Q: The target is a DUF3830 domain-containing protein from Bacillaceae: MKRIRFRFEGGGEVSATLLEEKAPLTCEKIWNALPLESIVTQSRWSGRELNFTYNEQDLPTRENQTIYTSLGEVCYWRDWNWEEEGTLPQALAIYYGAELARSHKGSEPVNVIAQVDYPEFDKLVQIGERIWLEGKEKIYIEKLES

The starting design is an 88-residue minibinder: HKMNKKQTKKLLKIADLYEKYWSDPKRDPKFLQKAFDLLQNLIDDPDLNAEIKNILEDVLEIMKMTKSVDVARNLIGIMRRLARRFAE

Predicted complex (target, then binder):
């Protein structure tokens, strides 16, 4: 199974396994876009969510969607009803707690595309709580091929 | 990360006004506008910790955009959490 690593510039890293059976198209598109460098913030609208910019042009469709996320779930979001001019808003997210998935406009479905390793859940919560306070930092997303 | 007593009291008042707006069946805009004005005043306080200022700037921006009570409750929670954790 394909595995990825999230490395936080302010300290810490977590690994996740792609959910290739449940979200094959989203996983393929994200995998082919790696490595990525982005900015992570703690989402103020969605609770215990780490949110980071994703600007790739090869857009996945709705796949393995939920509005209820759990600790350790990695998600893809875009504004599914975008009709405005300008750049379509997109993001990747890691949830460090159980939440109703939201944008600043309210409830939003997300594609669940990876699961953080169970032994790293406490570390993930600590990273999320740090970023909640300290604000945005760089994040590196890379393939784990061995 | 500390807020002085004036800053803490102001932040709690902002949270209360914002909650009052969302609890009011009439959605009286005076509660909302007063919450915005006080929060901007707190953000502009030169003595406010820079990281707390950054969080509150995000909160104010989202307060102005959202029509979701669930988002609003999360924002109220952030303000009260900051007041509780970082009071002098």
């Amino acid at each position: 199974m394909k595995r990825i690593r999230f490395r936080f510039e302010g300290g810490g890293e977590v690994s996740a396994t792609l959910l290739e059976e449940k979200a094959p198209l989203t996983c393929e598109k994200i995998w082919n876009a790696l490595p990525l460098e982005s900015i992570v913030t703690q989402s103020r609208w969605s609770g215990r969510e780490l949110n980071f910019t994703y600007n790739e042009q090869d857009l996945p469709t709705r796949e393995n969607q939920t509005i209820y996320t759990s600790l350790g779930e990695v998600c893809y979001w875009r504004d599914w009803n975008w009709e405005e001019e300008g750049t379509l808003p997109q993001a990747l997210a890691i949830y460090y707690g159980a939440e109703l998935a939201r944008s600043h406009k309210g409830s939003e479905p997300v594609n669940v595309i990876a699961q953080v390793d169970y032994p790293e859940f406490d570390k993930l919560v600590q990273i999320g709580e740090r970023i909640w306070l300290e604000g945005k930092e760089k994040i590196y997303i890379e393939k784990l091929e061995s | 990360h500390k807020m002085n007593k004036k800053q803490t009291k102001k932040l709690l008042k902002i949270a209360d006004l914002y909650e009052k707006y969302w609890s009011d069946p009439k959605r009286d805009p005076k509660f909302l506008q007063k919450a915005f004005d006080l929060l901007q005043n707190l953000i502009d306080d030169p003595d406010l910790n820079a990281e707390i200022k950054n969080i509150l700037e995000d909160v104010l921006e989202i307060m102005k955009m959202t029509k979701s009570v669930d988002v609003a409750r999360n924002l109220i929670g952030i303000m009260r959490r900051l007041a509780r954790r970082f009071a002098e």

How does it sit on the target?

A: It leans mainly on helices 3 and 4. Binder I55, I62, L75 and I78 surround target loop residue R44, which forms a salt bridge with binder D58. Binder V71 and M65 meet target W45 and H104, respectively, while binder L82 and F86 rest against W132 and L133 in a target helix. Every structure and effect on binding described here comes from computation, not measurement.

Q: What happens with E to K at position 51 and N to H at position 74 of the binder?

A: The pair is computed to be neutral, so the start remains the best design so far. On helix 3, E51 only grazes target L133 and E134, whereas lysine forms a salt bridge with E134. On helix 4, N74 hydrogen-bonds to the backbone of target R44; histidine bonds to that of G47 instead and touches W45.

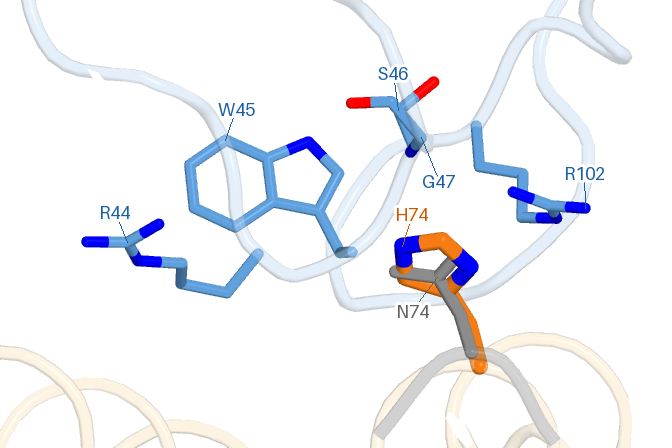
N to H at position 74, with the old side chain gray, the new one orange, and target residues including R44, W45 and G47 blue. Here and below, any dashes link polar atoms that lie close in one sampled model; the description keeps to bonds found in a majority of the models.

Q: And E to Q at position 51 with I to Y at position 78?

A: This mutant is predicted to impair binding. I78, on helix 4, lies against target R44, and tyrosine may be too bulky there. The mutant has no reliable modelled placement, so that remains a guess.

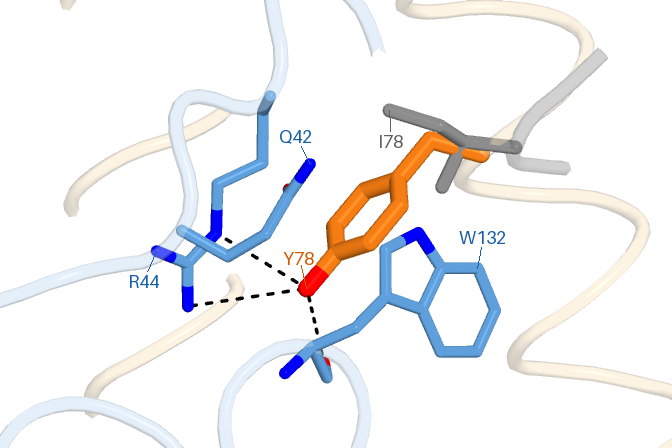
I to Y at position 78, beside target Q42, R44 and W132.

Q: What about N to V at position 74 with I to Y at position 78?

A: These are computed to be strongly unfavorable, and the binder's position becomes uncertain. Valine's side chain cannot replace the hydrogen bond from N74 to target R44, which may compound any crowding by tyrosine.

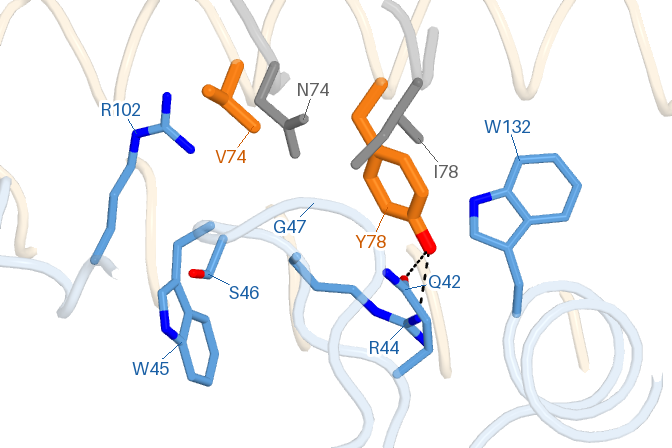
N to V at position 74 and I to Y at position 78, near target R44, W45 and W132.

Q: How do V to I at position 71 and N to Q at position 74 fare?

A: Predicted binding is essentially unchanged, and neither is kept. On helix 4, isoleucine retains valine's contact with target W45 and reaches H104 and G106. Glutamine trades the bond to target R44 for packing against W45 and R102, while binder D70 gains a salt bridge to R102. The gains and the loss may cancel.

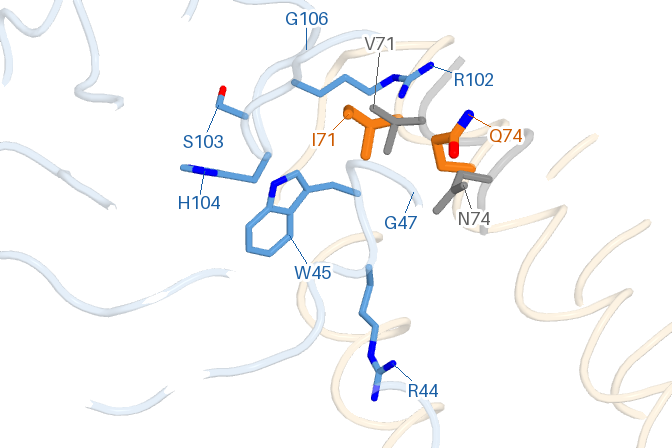
V to I at position 71 and N to Q at position 74, with target W45, R102 and H104.

Q: And N to D at position 74 with I to L at position 78?

A: The combination is computed to be unfavorable, with no dependable structure to inspect. Both original residues touch target R44. Aspartate lacks asparagine's hydrogen-bond donor and leucine branches differently from isoleucine, so either could disturb that fit.

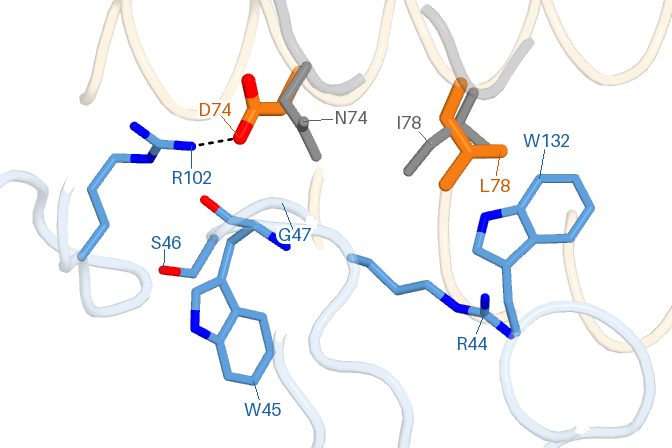
N to D at position 74 and I to L at position 78, around target R44, W45 and W132.

Q: What of L to I at position 48 with V to T at position 71?

A: They are predicted to impair binding. Binder L48, in a loop, has no lasting target contact, while V71 rests on target W45. A polar hydroxyl may suit that ring poorly, but the mutant's contacts cannot be trusted.

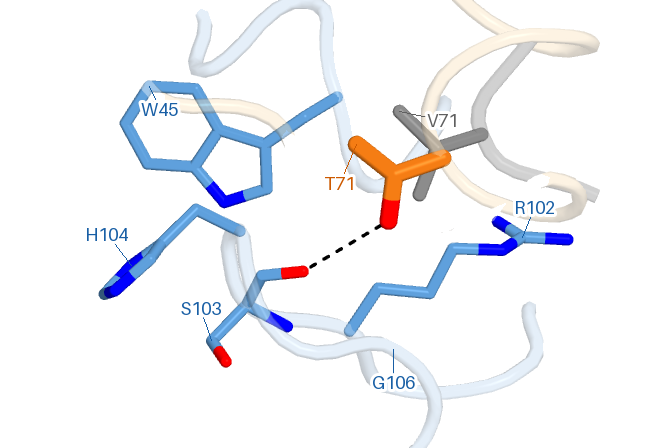
V to T at position 71, near target W45, H104 and G106.

Q: What does I to V at position 55 do alone?

A: It is computed to be neutral and is not adopted. This helix 3 residue still touches target R44 and L133, and binder E51 settles against L133. Isoleucine's extra carbon appears dispensable.

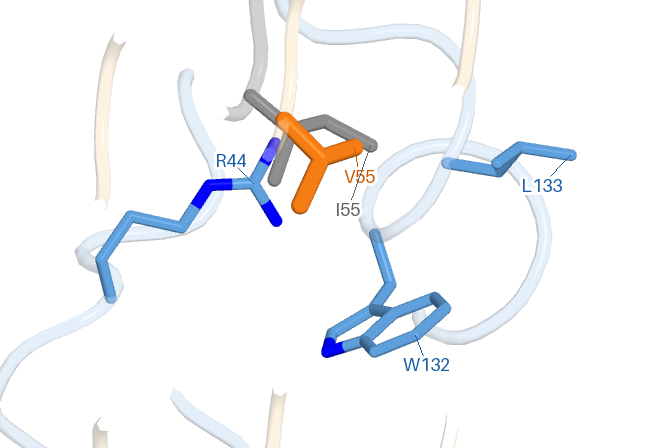
I to V at position 55, beside target R44 and L133.

Q: And E to Y at position 51?

A: Predicted binding stays about level, so the start is still the best design so far. Tyrosine lies against target E134, which glutamate only brushes, but that packing seems to add little.

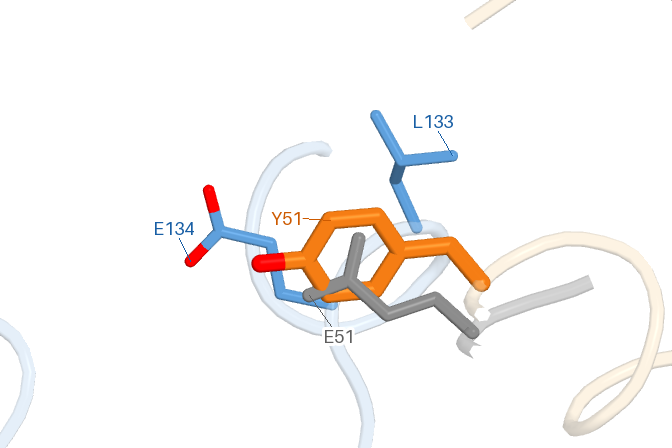
E to Y at position 51, with target L133 and E134.

Q: What about E to K at position 51 with I to Q at position 62?

A: This mutant is predicted to improve binding greatly and becomes the best design so far. K51 again pairs with target E134. On helix 3, Q62 preserves isoleucine's packing against target R44 and W45 while hydrogen-bonding to the backbones of Q42 and R44. An amide plausibly satisfies loop backbone groups that a hydrocarbon cannot, though neither mutation appears alone.

The surroundings shift too. Binder I55 and D58 let go of target R44, binder H1 swaps packing on target L133 for a bond to its backbone, and binder N54 engages target E134 and G135.

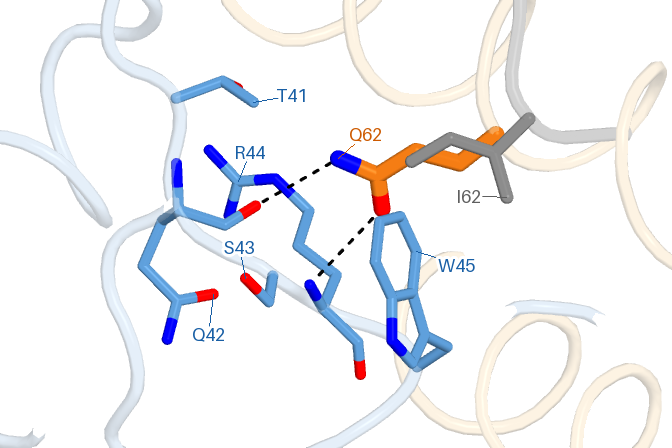
I to Q at position 62, with the old binder laid onto the new pose, near target Q42, R44 and W45.

Q: From there, what do I to Y at position 55 and E to D at position 57 do?

A: They are computed to be highly unfavorable, and no convincing bound arrangement emerges. Beforehand, I55 fits against target L133 and E134, and E57, also on helix 3, forms a salt bridge with target K136. Tyrosine may crowd its site, and the shorter aspartate may struggle to reach the lysine.

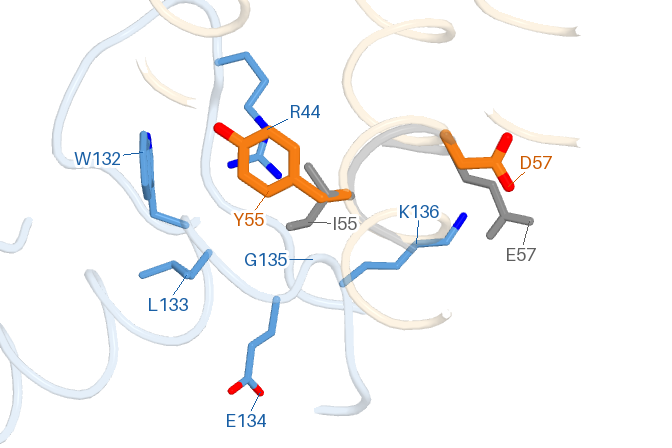
I to Y at position 55 and E to D at position 57, beside target L133, E134 and K136.

Q: And M to N at position 65 with T to K at position 66?

A: These are predicted to impair binding severely. M65, at the end of helix 3, leans on target H104, which binder loop residue T66 just skims. Lost nonpolar contact or added positive charge could be responsible, but the new geometry is too uncertain to tell.

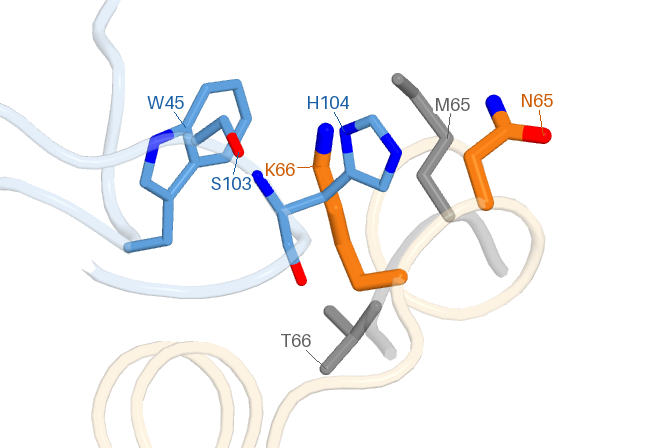
M to N at position 65 and T to K at position 66, with the mutant laid onto the earlier pose, near target W45 and H104.

Q: How about D to A at position 58 with V to L at position 71?

A: The computed effect is strongly unfavorable, with no trustworthy placement. In the best design so far, D58 on helix 3 hydrogen-bonds to target T41 and the K136 backbone, and pairs with the charge of K136. Alanine's side chain can do none of this. Leucine might also fit poorly where valine meets target W45 and H104.

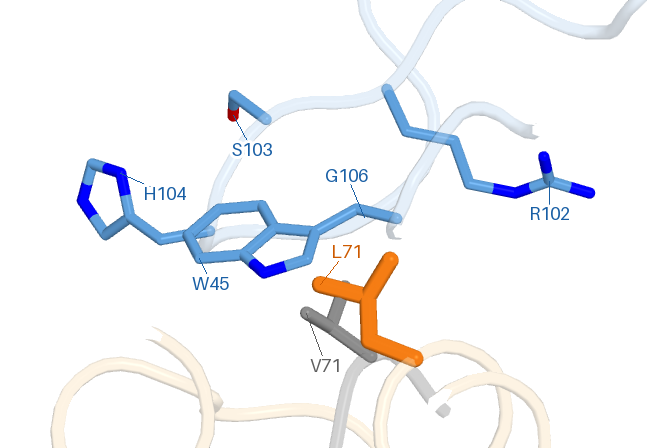
V to L at position 71, near target W45 and H104.

Q: What does I to N at position 78 do?

A: This single mutation is predicted to improve binding greatly and is carried forward. Asparagine keeps isoleucine's contact with target R44 and adds a hydrogen bond to it, while binder N54 gains one to target K136. A compact amide seems to suit this partly polar site better than a hydrocarbon.

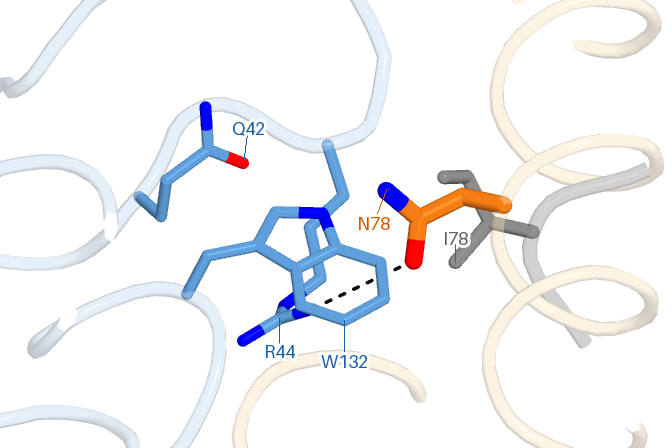
I to N at position 78, among target Q42, R44 and W132.

Q: And I to V at position 55 with D to E at position 70?

A: The pair is computed to be favorable, and both join the best design so far. V55 maintains the packing against target L133 and E134. On helix 4, D70 has no stable target partner, but the longer glutamate forms a salt bridge with target R102 and a hydrogen bond to S107. Binder D58, V71 and N74 also gain contacts with target G135, R102 and S46, respectively. Added reach is a plausible explanation, though valine's neutral result alone comes from a different background.

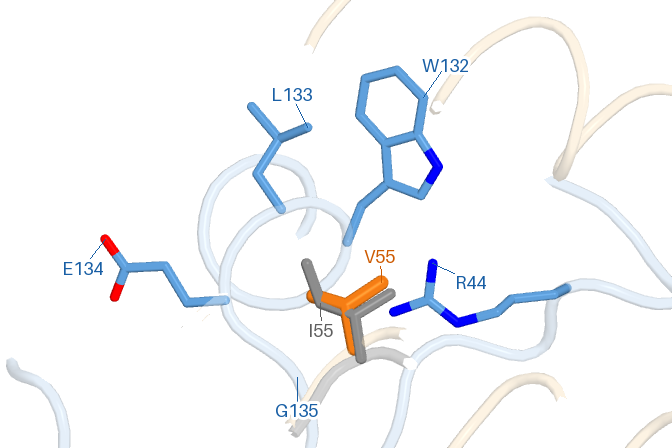
I to V at position 55, beside target L133 and E134.

Q: What about L to Q at position 82 with R to V at position 85?

A: They are computed to be neutral and are left behind. Both sit on helix 4. Glutamine retains leucine's contact with target W132 and hydrogen-bonds to R44, while position 85 shifts from target L133 to W132. Losses elsewhere, including the bond from binder E70 to target S107, may offset the gain.

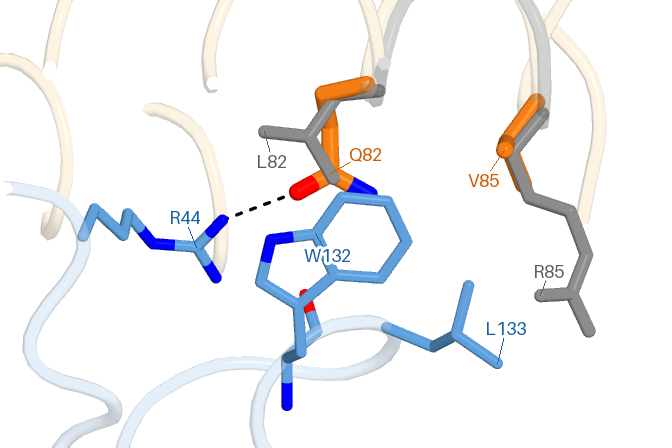
L to Q at position 82 and R to V at position 85, with target R44, W132 and L133.

Q: And R to V at position 81 with F to V at position 86?

A: Predicted binding hardly changes, so neither is kept. On helix 4, position 81 still touches target W132, but V86 nearly loses phenylalanine's contact with target L133. Binder N78 and R85 gain packing against W132, perhaps balancing that and lost bonds to target Q42 and S46.

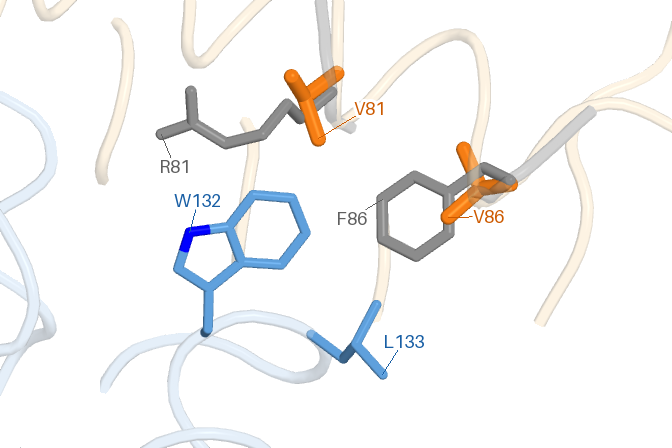
R to V at position 81 and F to V at position 86, near target W132 and L133.

Q: What happens with S to W at position 68 and N to Y at position 78?

A: This mutant is predicted to impair binding sharply and is discarded. In the binder's loop, tryptophan replaces serine's bond to the target K105 backbone with a backbone bond to H104 and packing against K105 and G106. N78 by now bonds to target Q42 and W132; tyrosine bonds to R44 and the W132 backbone but loses Q42. Binder H1 also loses its bond to target L133, V55 its packing there, and Q62 its bond to target R44. The large rings may gain local contacts by displacing the wider interface.

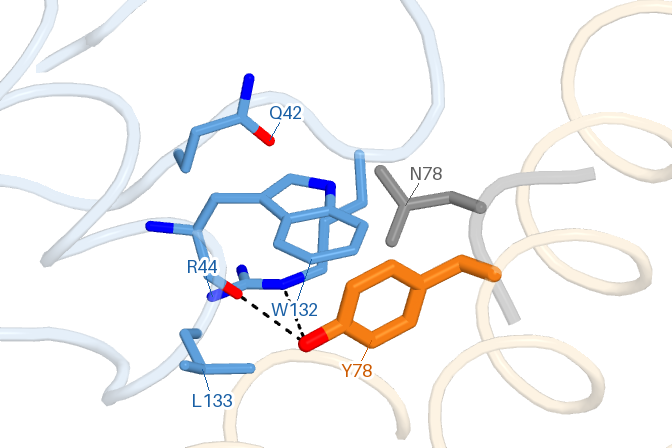
N to Y at position 78, among target Q42, R44 and W132.

Q: Which design is best overall?

A: It combines E to K at position 51, I to V at position 55, I to Q at position 62, D to E at position 70 and I to N at position 78. Together these are predicted to improve binding greatly over the start, with a confidently modelled interface.

Its sequence is: HKMNKKQTKKLLKIADLYEKYWSDPKRDPKFLQKAFDLLQNLIDDPDLNAKIKNVLEDVLEQMKMTKSVEVARNLIGNMRRLARRFAE

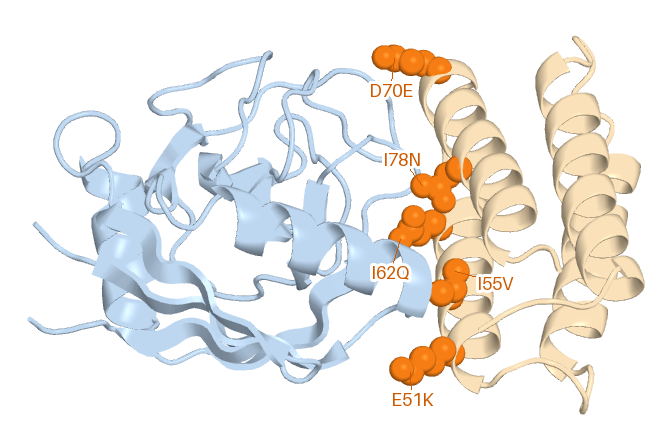
The whole final complex, with the target pale blue, the binder pale orange and side chains that differ from the start as orange spheres.

Q: What does this target want from a binder?

A: The predictions favor amides at binder positions 62 and 78, hydrogen-bonding around target Q42 and R44, with the clearest evidence for asparagine at 78. Complementary charges surround them in the best design: binder K51 faces target E134, E57 and D58 face target K136, and E70 faces target R102. Valine or isoleucine at 55 and 71 supplies packing against target L133 and W45, while positions 51, 81, 82, 85 and 86 appear tolerant.

The predictions argue against tyrosine at 55 or 78, and against removing the contacts of D58 or M65, although each warning comes from paired mutations. An added contact seems worthwhile only when the rest of the modelled interface does not pay for it.